# Shaping a nanobody against a bacterial Aha1-like protein

The target is a bacterial protein containing an Activator of Hsp90 ATPase homologue 1/2-like C-terminal domain. Its binding site combines helices rich in aromatic residues and glycine with neighboring strands and largely polar loops.

Target sequence: MNHANWSAFTKRIPVKSTVEKIYRAWGTQEGLEKWFLRSAVFITTEKKQRERTSFIQKGDTFTWHWHGYSDSVFEKREVISANGKDQIQFTFSGGCLVTVTALPVGDITICELKQENIPSDDNPNTNLYVGCGEGWTFYLANLKSYLEGGLDLRNKDVTITKVINS

Starting nanobody: QVQLVESGGGVVQPGRSLRLSCAASGFTISSYDMGWYRQAPGKQRELVARIDSDDGSTNYADSVKGRFTISRDNSKNTMYLQMNSLKPEDTAVYYCAAILRLFAFMYLFHWGQGTQVTVSS

Predicted starting complex, target first:
Amino acid sequence: MNHANWSAFTKRIPVKSTVEKIYRAWGTQEGLEKWFLRSAVFITTEKKQRERTSFIQKGDTFTWHWHGYSDSVFEKREVISANGKDQIQFTFSGGCLVTVTALPVGDITICELKQENIPSDDNPNTNLYVGCGEGWTFYLANLKSYLEGGLDLRNKDVTITKVINS
Amino acid sequence: QVQLVESGGGVVQPGRSLRLSCAASGFTISSYDMGWYRQAPGKQRELVARIDSDDGSTNYADSVKGRFTISRDNSKNTMYLQMNSLKPEDTAVYYCAAILRLFAFMYLFHWGQGTQVTVSS
């Protein structure tokens, strides 16, 4: 098999929303906590906590915590770029790079996510290409639900384990 | 604070052995799948060896089977990679990783900073 096919993927989801609302959903603490993370506190390069509704900036760091998991389950992230309009890039698990772009198309906006630099692993049950691909598919669907006025699809009950939606 | 610190890298001649260590703090390694990955210049980072938290089963890249052994000592919170019969193509930065399975197929990785292994005459 040609391993080049497993080093990157792109996911695209149409959302009946605006570029600005998609950007805000990704680029603020408040936004990320509505559909993705339990805790998305950002620390600036000056070591100060960023306000919950302020846009993130290049060089901000944060530690991810998810619903359904204790604080001992986390990863650190760094914002590589954030243009204030339609594109954010950040570091992700496994040494990967994620780029999110909001693309207007007629009356809708496409949220496009590219993940690259994925480590090779021939076992589909353990590799990040499959695991992150499925994880991002769930969270992008939840983003669409959130922005279109639907339900939050995440499981927030810590007593319910081994399920898709945390 | 979760930390992984690798040690044991260095320069060795082909055919020799090295043992890498990965000391963990801030969490208990027995609760995580643990693994060694490597990255040579210009190449994709690749899985070398993995040990599962559930039953201790191991998995190895084809290129290292029979030569490398992953193990852990839970009492020392430390994972090891015994690398025997080293070849020049094993030259890479080696990273240890603690891997937590979230729901279904999403994984979290905590990485060490890496240790260089160079196999040359």
């Amino acid at each position: 098999m040609n391993h080049a096919n497993w080093s990157a993927f792109t996911k695209r989801i149409p959302v009946k929303s605006t570029v600005e609302k998609i950007y805000r959903a990704w680029g603020t603490q408040e936004g990320l906590e509505k559909w993705f993370l339990r805790s998305a506190v950002f620390i600036t390069t000056e070591k100060k906590q960023r306000e919950r509704t302020s846009f993130i900036q290049k060089g901000d760091t944060f530690t991810w915590h998810w619903h359904g998991y204790s604080d001992s389950v986390f990863e650190k992230r760094e914002v590589i770029s954030a243009n204030g309009k339609d594109q954010i890039q950040f570091t992700f698990s496994g040494g990967c790079l994620v780029t999110v772009t909001a693309l207007p198309v007629g009356d809708i906006t496409i949220c496009e996510l590219k993940q690259e630099n994925i480590p090779s692993d021939d076992n589909p049950n353990t590799n990040l290409y499959v695991g992150c691909g499925e994880g991002w598919t769930f969270y992008l669907a939840n983003l669409k639900s959130y922005l279109e006025g639907g339900l939050d699809l995440r499981n927030k009950d810590v007593t319910i384990t081994k399920v898709i939606n945390s | 604070q979760v930390q992984l610190v690798e040690s044991g890298g260095g320069v060795v001649q082909p055919g020799r052995s090295l043992r890498l260590s990965c000391a963990a703090s801030g969490f208990t390694i027995s609760s995580y799948d643990m693994g060694w990955y490597r990255q040579a210049p210009g190449k994709q980072r690749e899985l070398v060896a993995r040990i599962d938290s559930d039953d201790g089963s191991t998995n190895y890249a084809d290129s290292v089977k029979g030569r490398f052994t992953i193990s852990r000592d839970n009492s020392k919170n430390t994972m090891y990679l015994q690398m025997n019969s080293l070849k020049p193509e094993d030259t890479a930065v080696y990273y240890c990783a603690a891997i937590l399975r979230l729901f279904a197929f999403m994984y979290l990785f905590h990485w060490g900073q890496g240790t260089q292994v160079t196999v040359s005459s």

All structures and outcomes here are computed, and none is measured. Numbering runs sequentially along each chain, with no antibody scheme. Each step mutates the parent, the best design so far, and is compared with it.

## Y32F+R101K

What does Y32F+R101K do to the starting design?

Predicted binding is essentially unchanged, so the parent stays. Binder Tyr32 in CDR1 and Arg101 in CDR3 only graze target Ser72 and Tyr69, respectively, and neither replacement finds a lasting contact. Both positions appear peripheral.

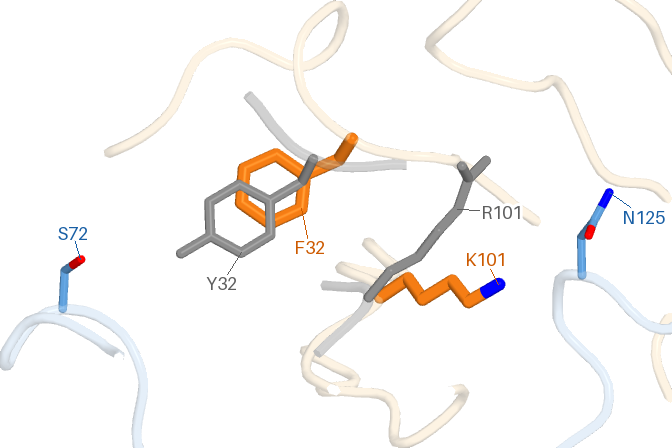
Y32F+R101K, with old side chains gray, new ones orange, and target Ser72 and Asn125 blue. The close-ups each come from a single predicted structure, whose polar contacts are dashed; the text counts only contacts that most of the models share.

## M106K+Y107W

How does CDR3 take M106K+Y107W?

The predicted effect is neutral, and neither mutation is kept. Binder Met106 lies against target Phe92, Gly135 and Tyr139, while Tyr107 hydrogen-bonds to the target's Asn125 backbone. The replacements cannot be placed reliably, so contacts cannot explain this result.

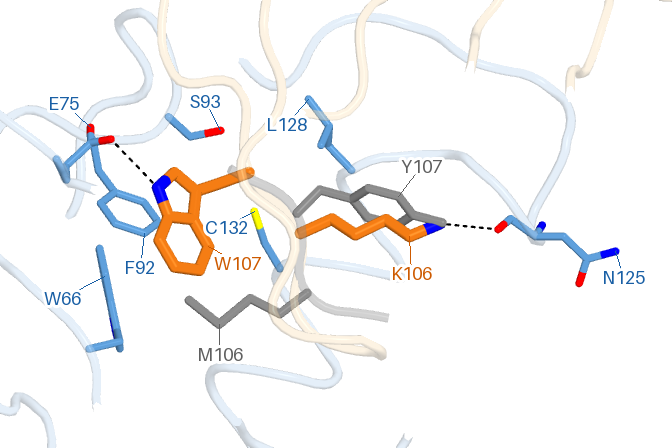
M106K+Y107W with target Phe92, Asn125 and Leu128.

## R50K+F103I

What comes of R50K+F103I?

By the model, binding is about equally likely, and the parent remains. In CDR2, lysine only brushes target Thr126, where Arg50 rests. Binder Ile103 keeps target Ile164 and adds Asn165, perhaps offsetting the loss of Gly135, Tyr139 and a backbone hydrogen bond to Tyr69.

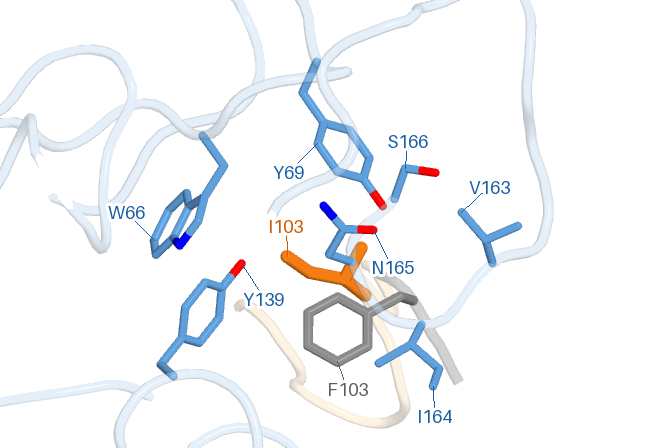
F103I with target Tyr69, Tyr139, Ile164 and Asn165.

## R101K+Y107I

Does R101K+Y107I make a difference?

The modelled interface improves, making this the new parent. Binder Lys101 merely skims target Asn125. Ile107 retains target Leu128 but gives up the tyrosine's hydrogen bond. Meanwhile, binder Leu102 gains target Val73, and Phe105 gains target Phe92 and Cys132. The benefit may come from CDR3 resettling, though neither mutation is tested alone.

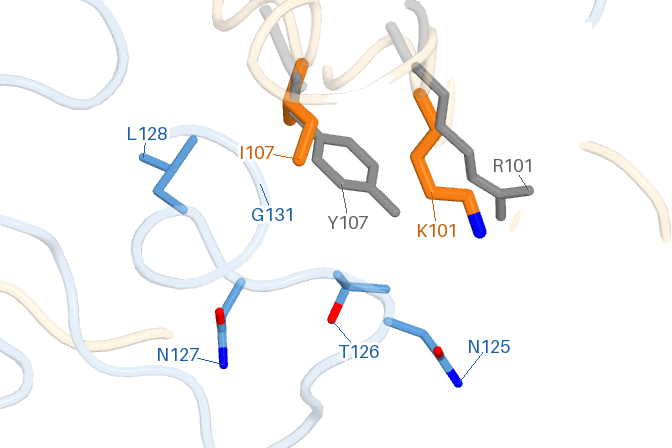
R101K+Y107I with target Asn125, Thr126 and Leu128.

## L102V+A104F

What follows from L102V+A104F?

The pair is predicted to diminish binding and is dropped. The shorter binder Val102 keeps target Tyr69 but loses Val73. Phe104 reaches target Val163 and Ile164, yet binder Phe103 loses Ile164, and Phe105 loses target Phe36 and Trp136. The added ring may displace its neighbors.

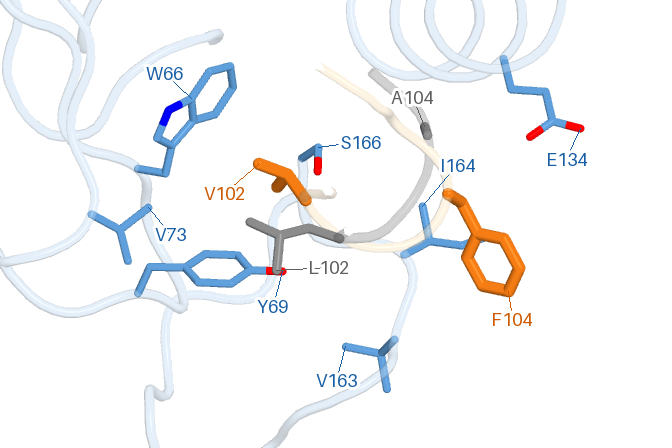
L102V+A104F with target Tyr69, Val73, Val163 and Ile164.

## L102Y+F103E+A104S

How does the more polar set L102Y+F103E+A104S fare?

It is computed to be favorable, and all three mutations carry forward. Binder Tyr102 keeps the leucine's partners and hydrogen-bonds to target Trp66. Glu103 lies against target Lys162, a plausible charge match. Where alanine makes only glancing contact, Ser104 meets target Ile164 and hydrogen-bonds to the backbones of Gly135 and Asn165. These bonds may help position the loop, but the credit cannot be divided.

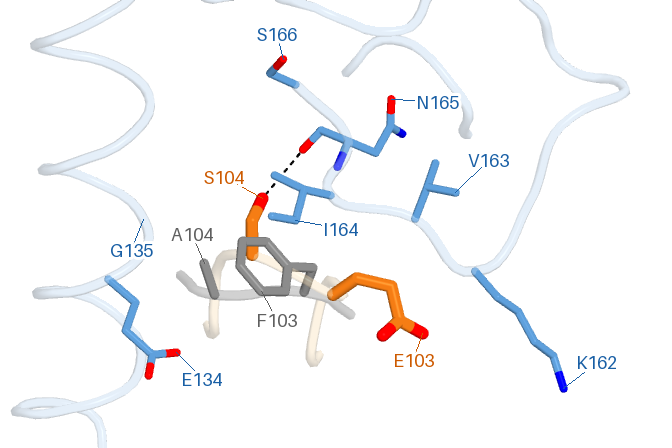
F103E+A104S with target Gly135, Lys162, Ile164 and Asn165.

## M106F+I107K

What happens with M106F+I107K?

The predicted effect is positive, and this design becomes the parent. The pose shifts. Binder Met106 touches target Thr126 and Leu128, whereas Phe106 settles among target Phe36, Phe92, Cys132, Gly135, Trp136 and Tyr139, with a backbone hydrogen bond to Gly131. Position 107 leaves target Trp66, Glu75 and Ser93 for Thr126 and Gly131.

The mutations may work together, the phenyl ring filling an aromatic pocket while the charged lysine favors its rim.

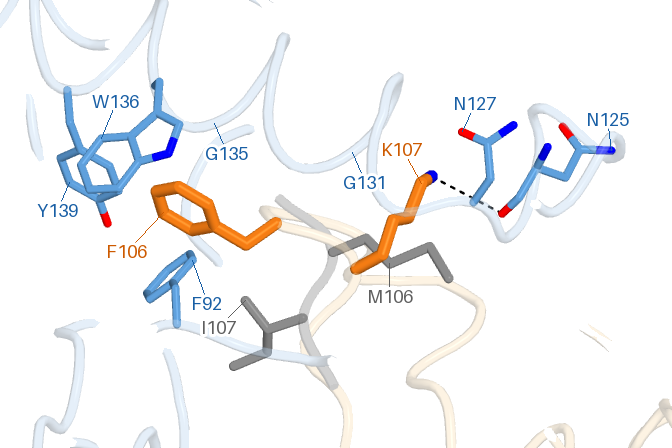
M106F+I107K with target Phe92, Gly131, Trp136 and Tyr139.

## R50G+F105T+F106L

What is the effect of shrinking side chains through R50G+F105T+F106L?

The modelled interface deteriorates sharply, so the parent stands. Removing binder Arg50 eliminates a salt bridge to target Asp121 and a hydrogen bond to Thr126. Thr105 retains only target Ile164, losing partners such as Phe138 and Tyr139. Leu106 stays in the pocket but loses target Trp136. Any of these losses could contribute.

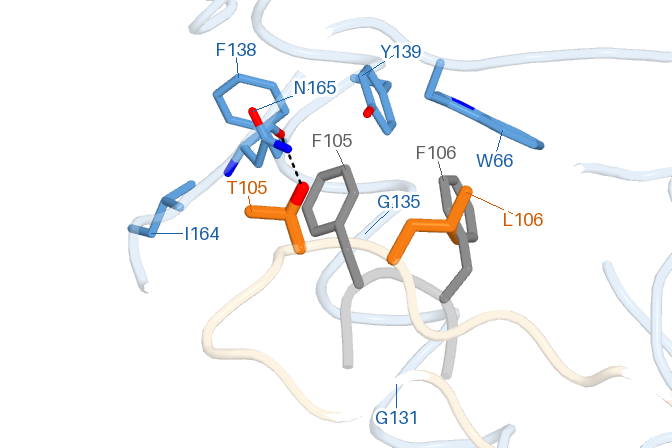
F105T+F106L with target Gly135, Phe138, Tyr139 and Ile164.

## D33Y

Does the single CDR1 mutation D33Y matter?

It is predicted to boost binding and is kept. Binder Asp33 hardly reaches target Thr126, while tyrosine rests against it, and binder Leu108 also gains target Tyr69. The broad ring probably offers the threonine a better packing surface than a short carboxylate does.

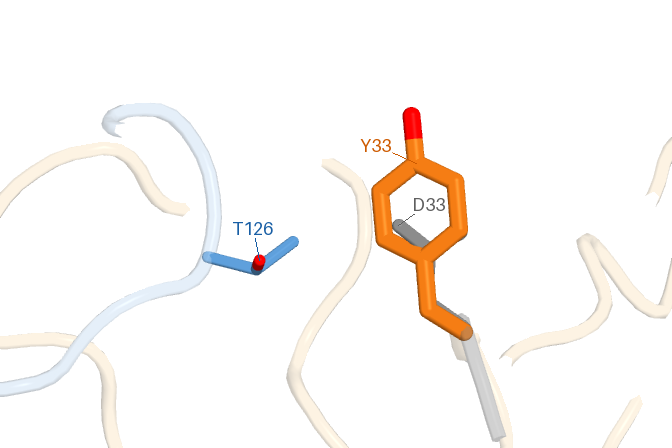
D33Y with target Thr126.

## Y102L+K107I

Where does Y102L+K107I, which restores earlier residues, lead?

This design is much less likely to bind, by the model, and is discarded. Binder position 102 trades target Lys162 for Trp66 and Tyr69. Ile107 loses the lysine's contact with target Asn125, spreads over Thr126, Asn127 and Leu128, and makes a backbone hydrogen bond to Ser93. Framework Arg45 loses target Gly94 and Pro119, suggesting that local gains disturb the wider fit.

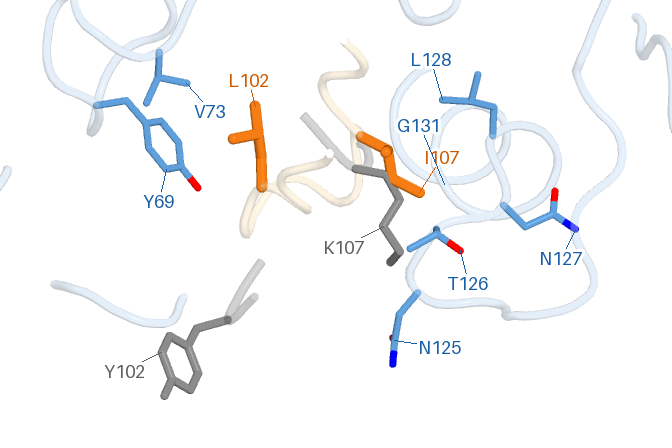
Y102L+K107I with target Tyr69, Asn125 and Leu128.

## Y102L+K107I+F109L

And the extended combination Y102L+K107I+F109L?

It is computed to be strongly unfavorable and is also rejected. Binder Leu109 keeps the phenylalanine's contact with target Leu128 and adds backbone hydrogen bonds to Arg77, Ser93 and Gly94. Binder Leu102 and Ile107 sit much as in the previous step, and the same framework contacts disappear. The extra hydrogen bonds apparently cannot compensate.

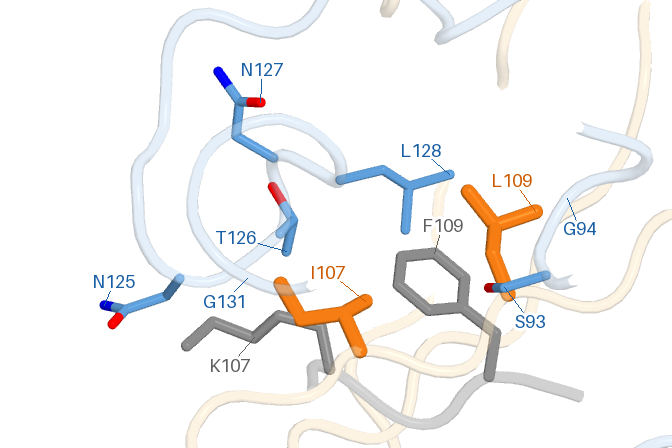
K107I+F109L with target Ser93, Gly94 and Leu128.

## F105G+K107I

How does the parent respond to F105G+K107I?

The predicted effect is strongly negative, and the pair is dropped. Binder Phe105 covers target Glu134, Gly135, Phe138, Tyr139 and Ile164, a surface that glycine has no side chain to fill. Ile107 again leaves target Asn125, and binder Arg50 loses its hydrogen bond to target Thr126. Both mutations may share the cost.

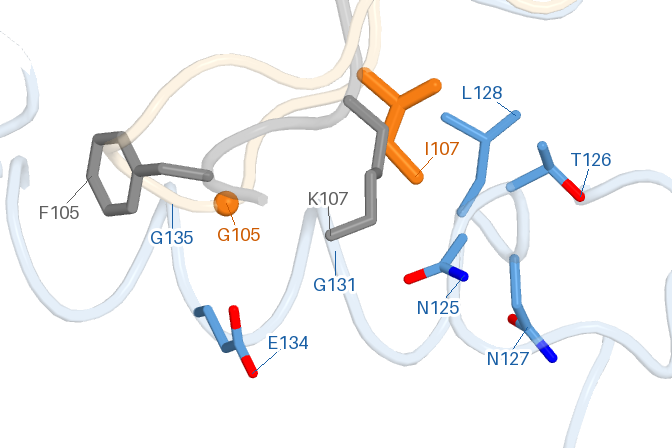
F105G+K107I with target Asn125, Thr126, Glu134 and Gly135.

## K107Y

What does K107Y do by itself?

The modelled interface deteriorates, so lysine stays. Binder Tyr107 leaves target Asn125 and Gly131 for Trp66, Phe92 and Cys132, which line the pocket used by binder Phe106. Phe105 also loses target Phe138 and Ile164. Competition between neighboring rings is a plausible explanation.

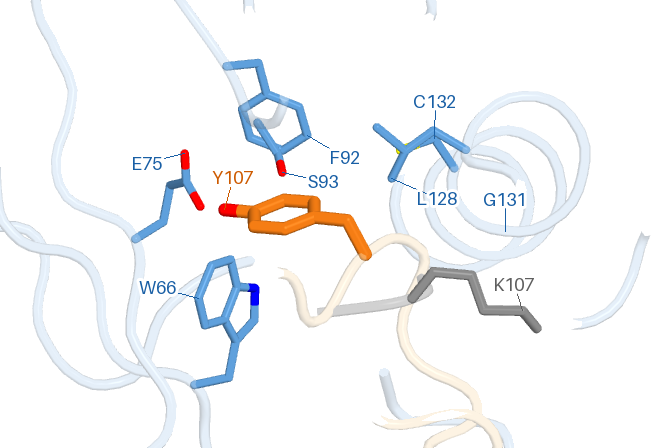
K107Y with target Trp66, Phe92 and Cys132.

## R50L+K107I

What if R50L+K107I replaces positive charges with hydrophobic groups?

It is predicted to diminish binding greatly and is not adopted. Binder Leu50 still touches target Asn123 and Thr126 but cannot form the arginine's salt bridge or hydrogen bond. Ile107 again bonds to target Ser93 through its backbone. Every K107I combination fares badly and separates binder Arg45 from target Gly94, implicating that mutation without isolating it.

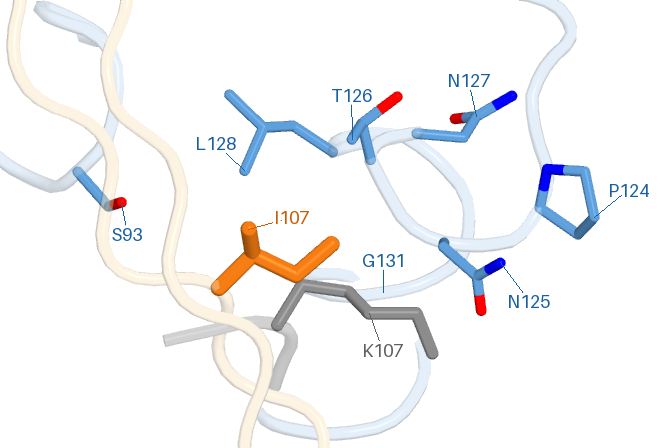
K107I with target Ser93, Asn125, Thr126 and Leu128.

## F105G+L108M+F109L

How does F105G+L108M+F109L compare with the parent?

By the model, it is less likely to bind, and the parent is retained. Binder Gly105 makes only faint contacts, Met108 exchanges target Tyr69 for Glu75, and Leu109 adds a backbone hydrogen bond to target Ser93. Losing the ring at 105 is a likely cost, though the other mutations may contribute.

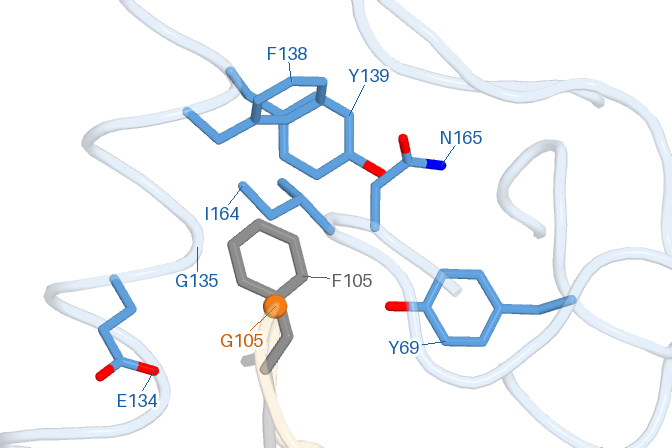
F105G with target Glu134, Phe138, Tyr139 and Ile164.

## F105N+F106W

What results from F105N+F106W?

The pair is computed to be roughly neutral and is not carried forward. Binder Trp106 keeps most of the pocket contacts. Asn105 loses target Phe138 and Tyr139 but retains Ile164 and hydrogen-bonds to the backbones of Gly135 and Asn165. These bonds, or the larger ring at 106, may offset the lost packing.

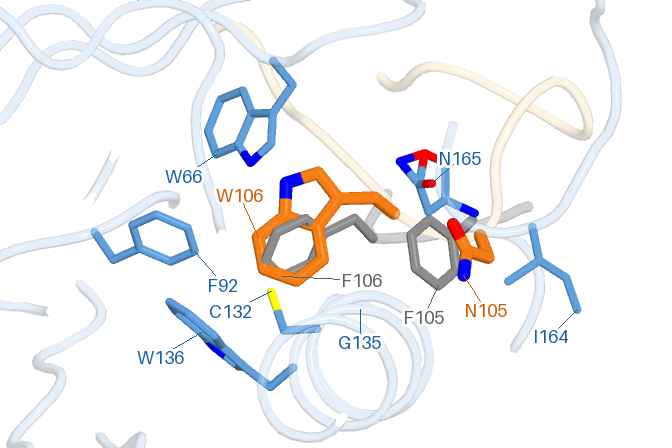
F105N+F106W with target Phe92, Gly135, Trp136 and Asn165.

## The resulting design

The overall best design comes from the D33Y step and carries D33Y+R101K+L102Y+F103E+A104S+M106F+Y107K. By the model, it is far more likely to bind than the starting nanobody, with moderate confidence in the predicted interface.

Final sequence: QVQLVESGGGVVQPGRSLRLSCAASGFTISSYYMGWYRQAPGKQRELVARIDSDDGSTNYADSVKGRFTISRDNSKNTMYLQMNSLKPEDTAVYYCAAILKYESFFKLFHWGQGTQVTVSS

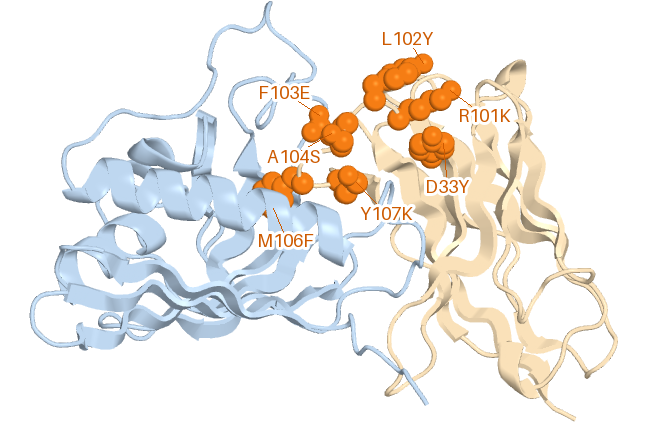
The final complex, with the target pale blue, the binder pale orange and side chains that differ from the start as orange spheres.

## What does this target want from a binder?

The predictions favor an aromatic residue at binder position 106, in the pocket lined by target Phe36, Trp66, Phe92, Trp136 and Tyr139. Binder Phe105 covers the adjacent helix, although asparagine is tolerated alongside Trp106. Leu108 and Phe109 add hydrophobic packing.

Along the target's polar loop, the model prefers binder Lys107 beside target Asn125, Tyr33 against target Thr126, and Arg50 paired with target Asp121. Framework Tyr37, Gln44, Arg45 and Leu47 hold the same loop through hydrogen bonds.

The predictions argue against tyrosine at 107 once Phe106 is present, and against combinations that restore Ile107, remove Arg50's charge, put glycine at 105 or pair Phe104 with Val102. New local contacts appear to help little when the rest of the nanobody loses its fit.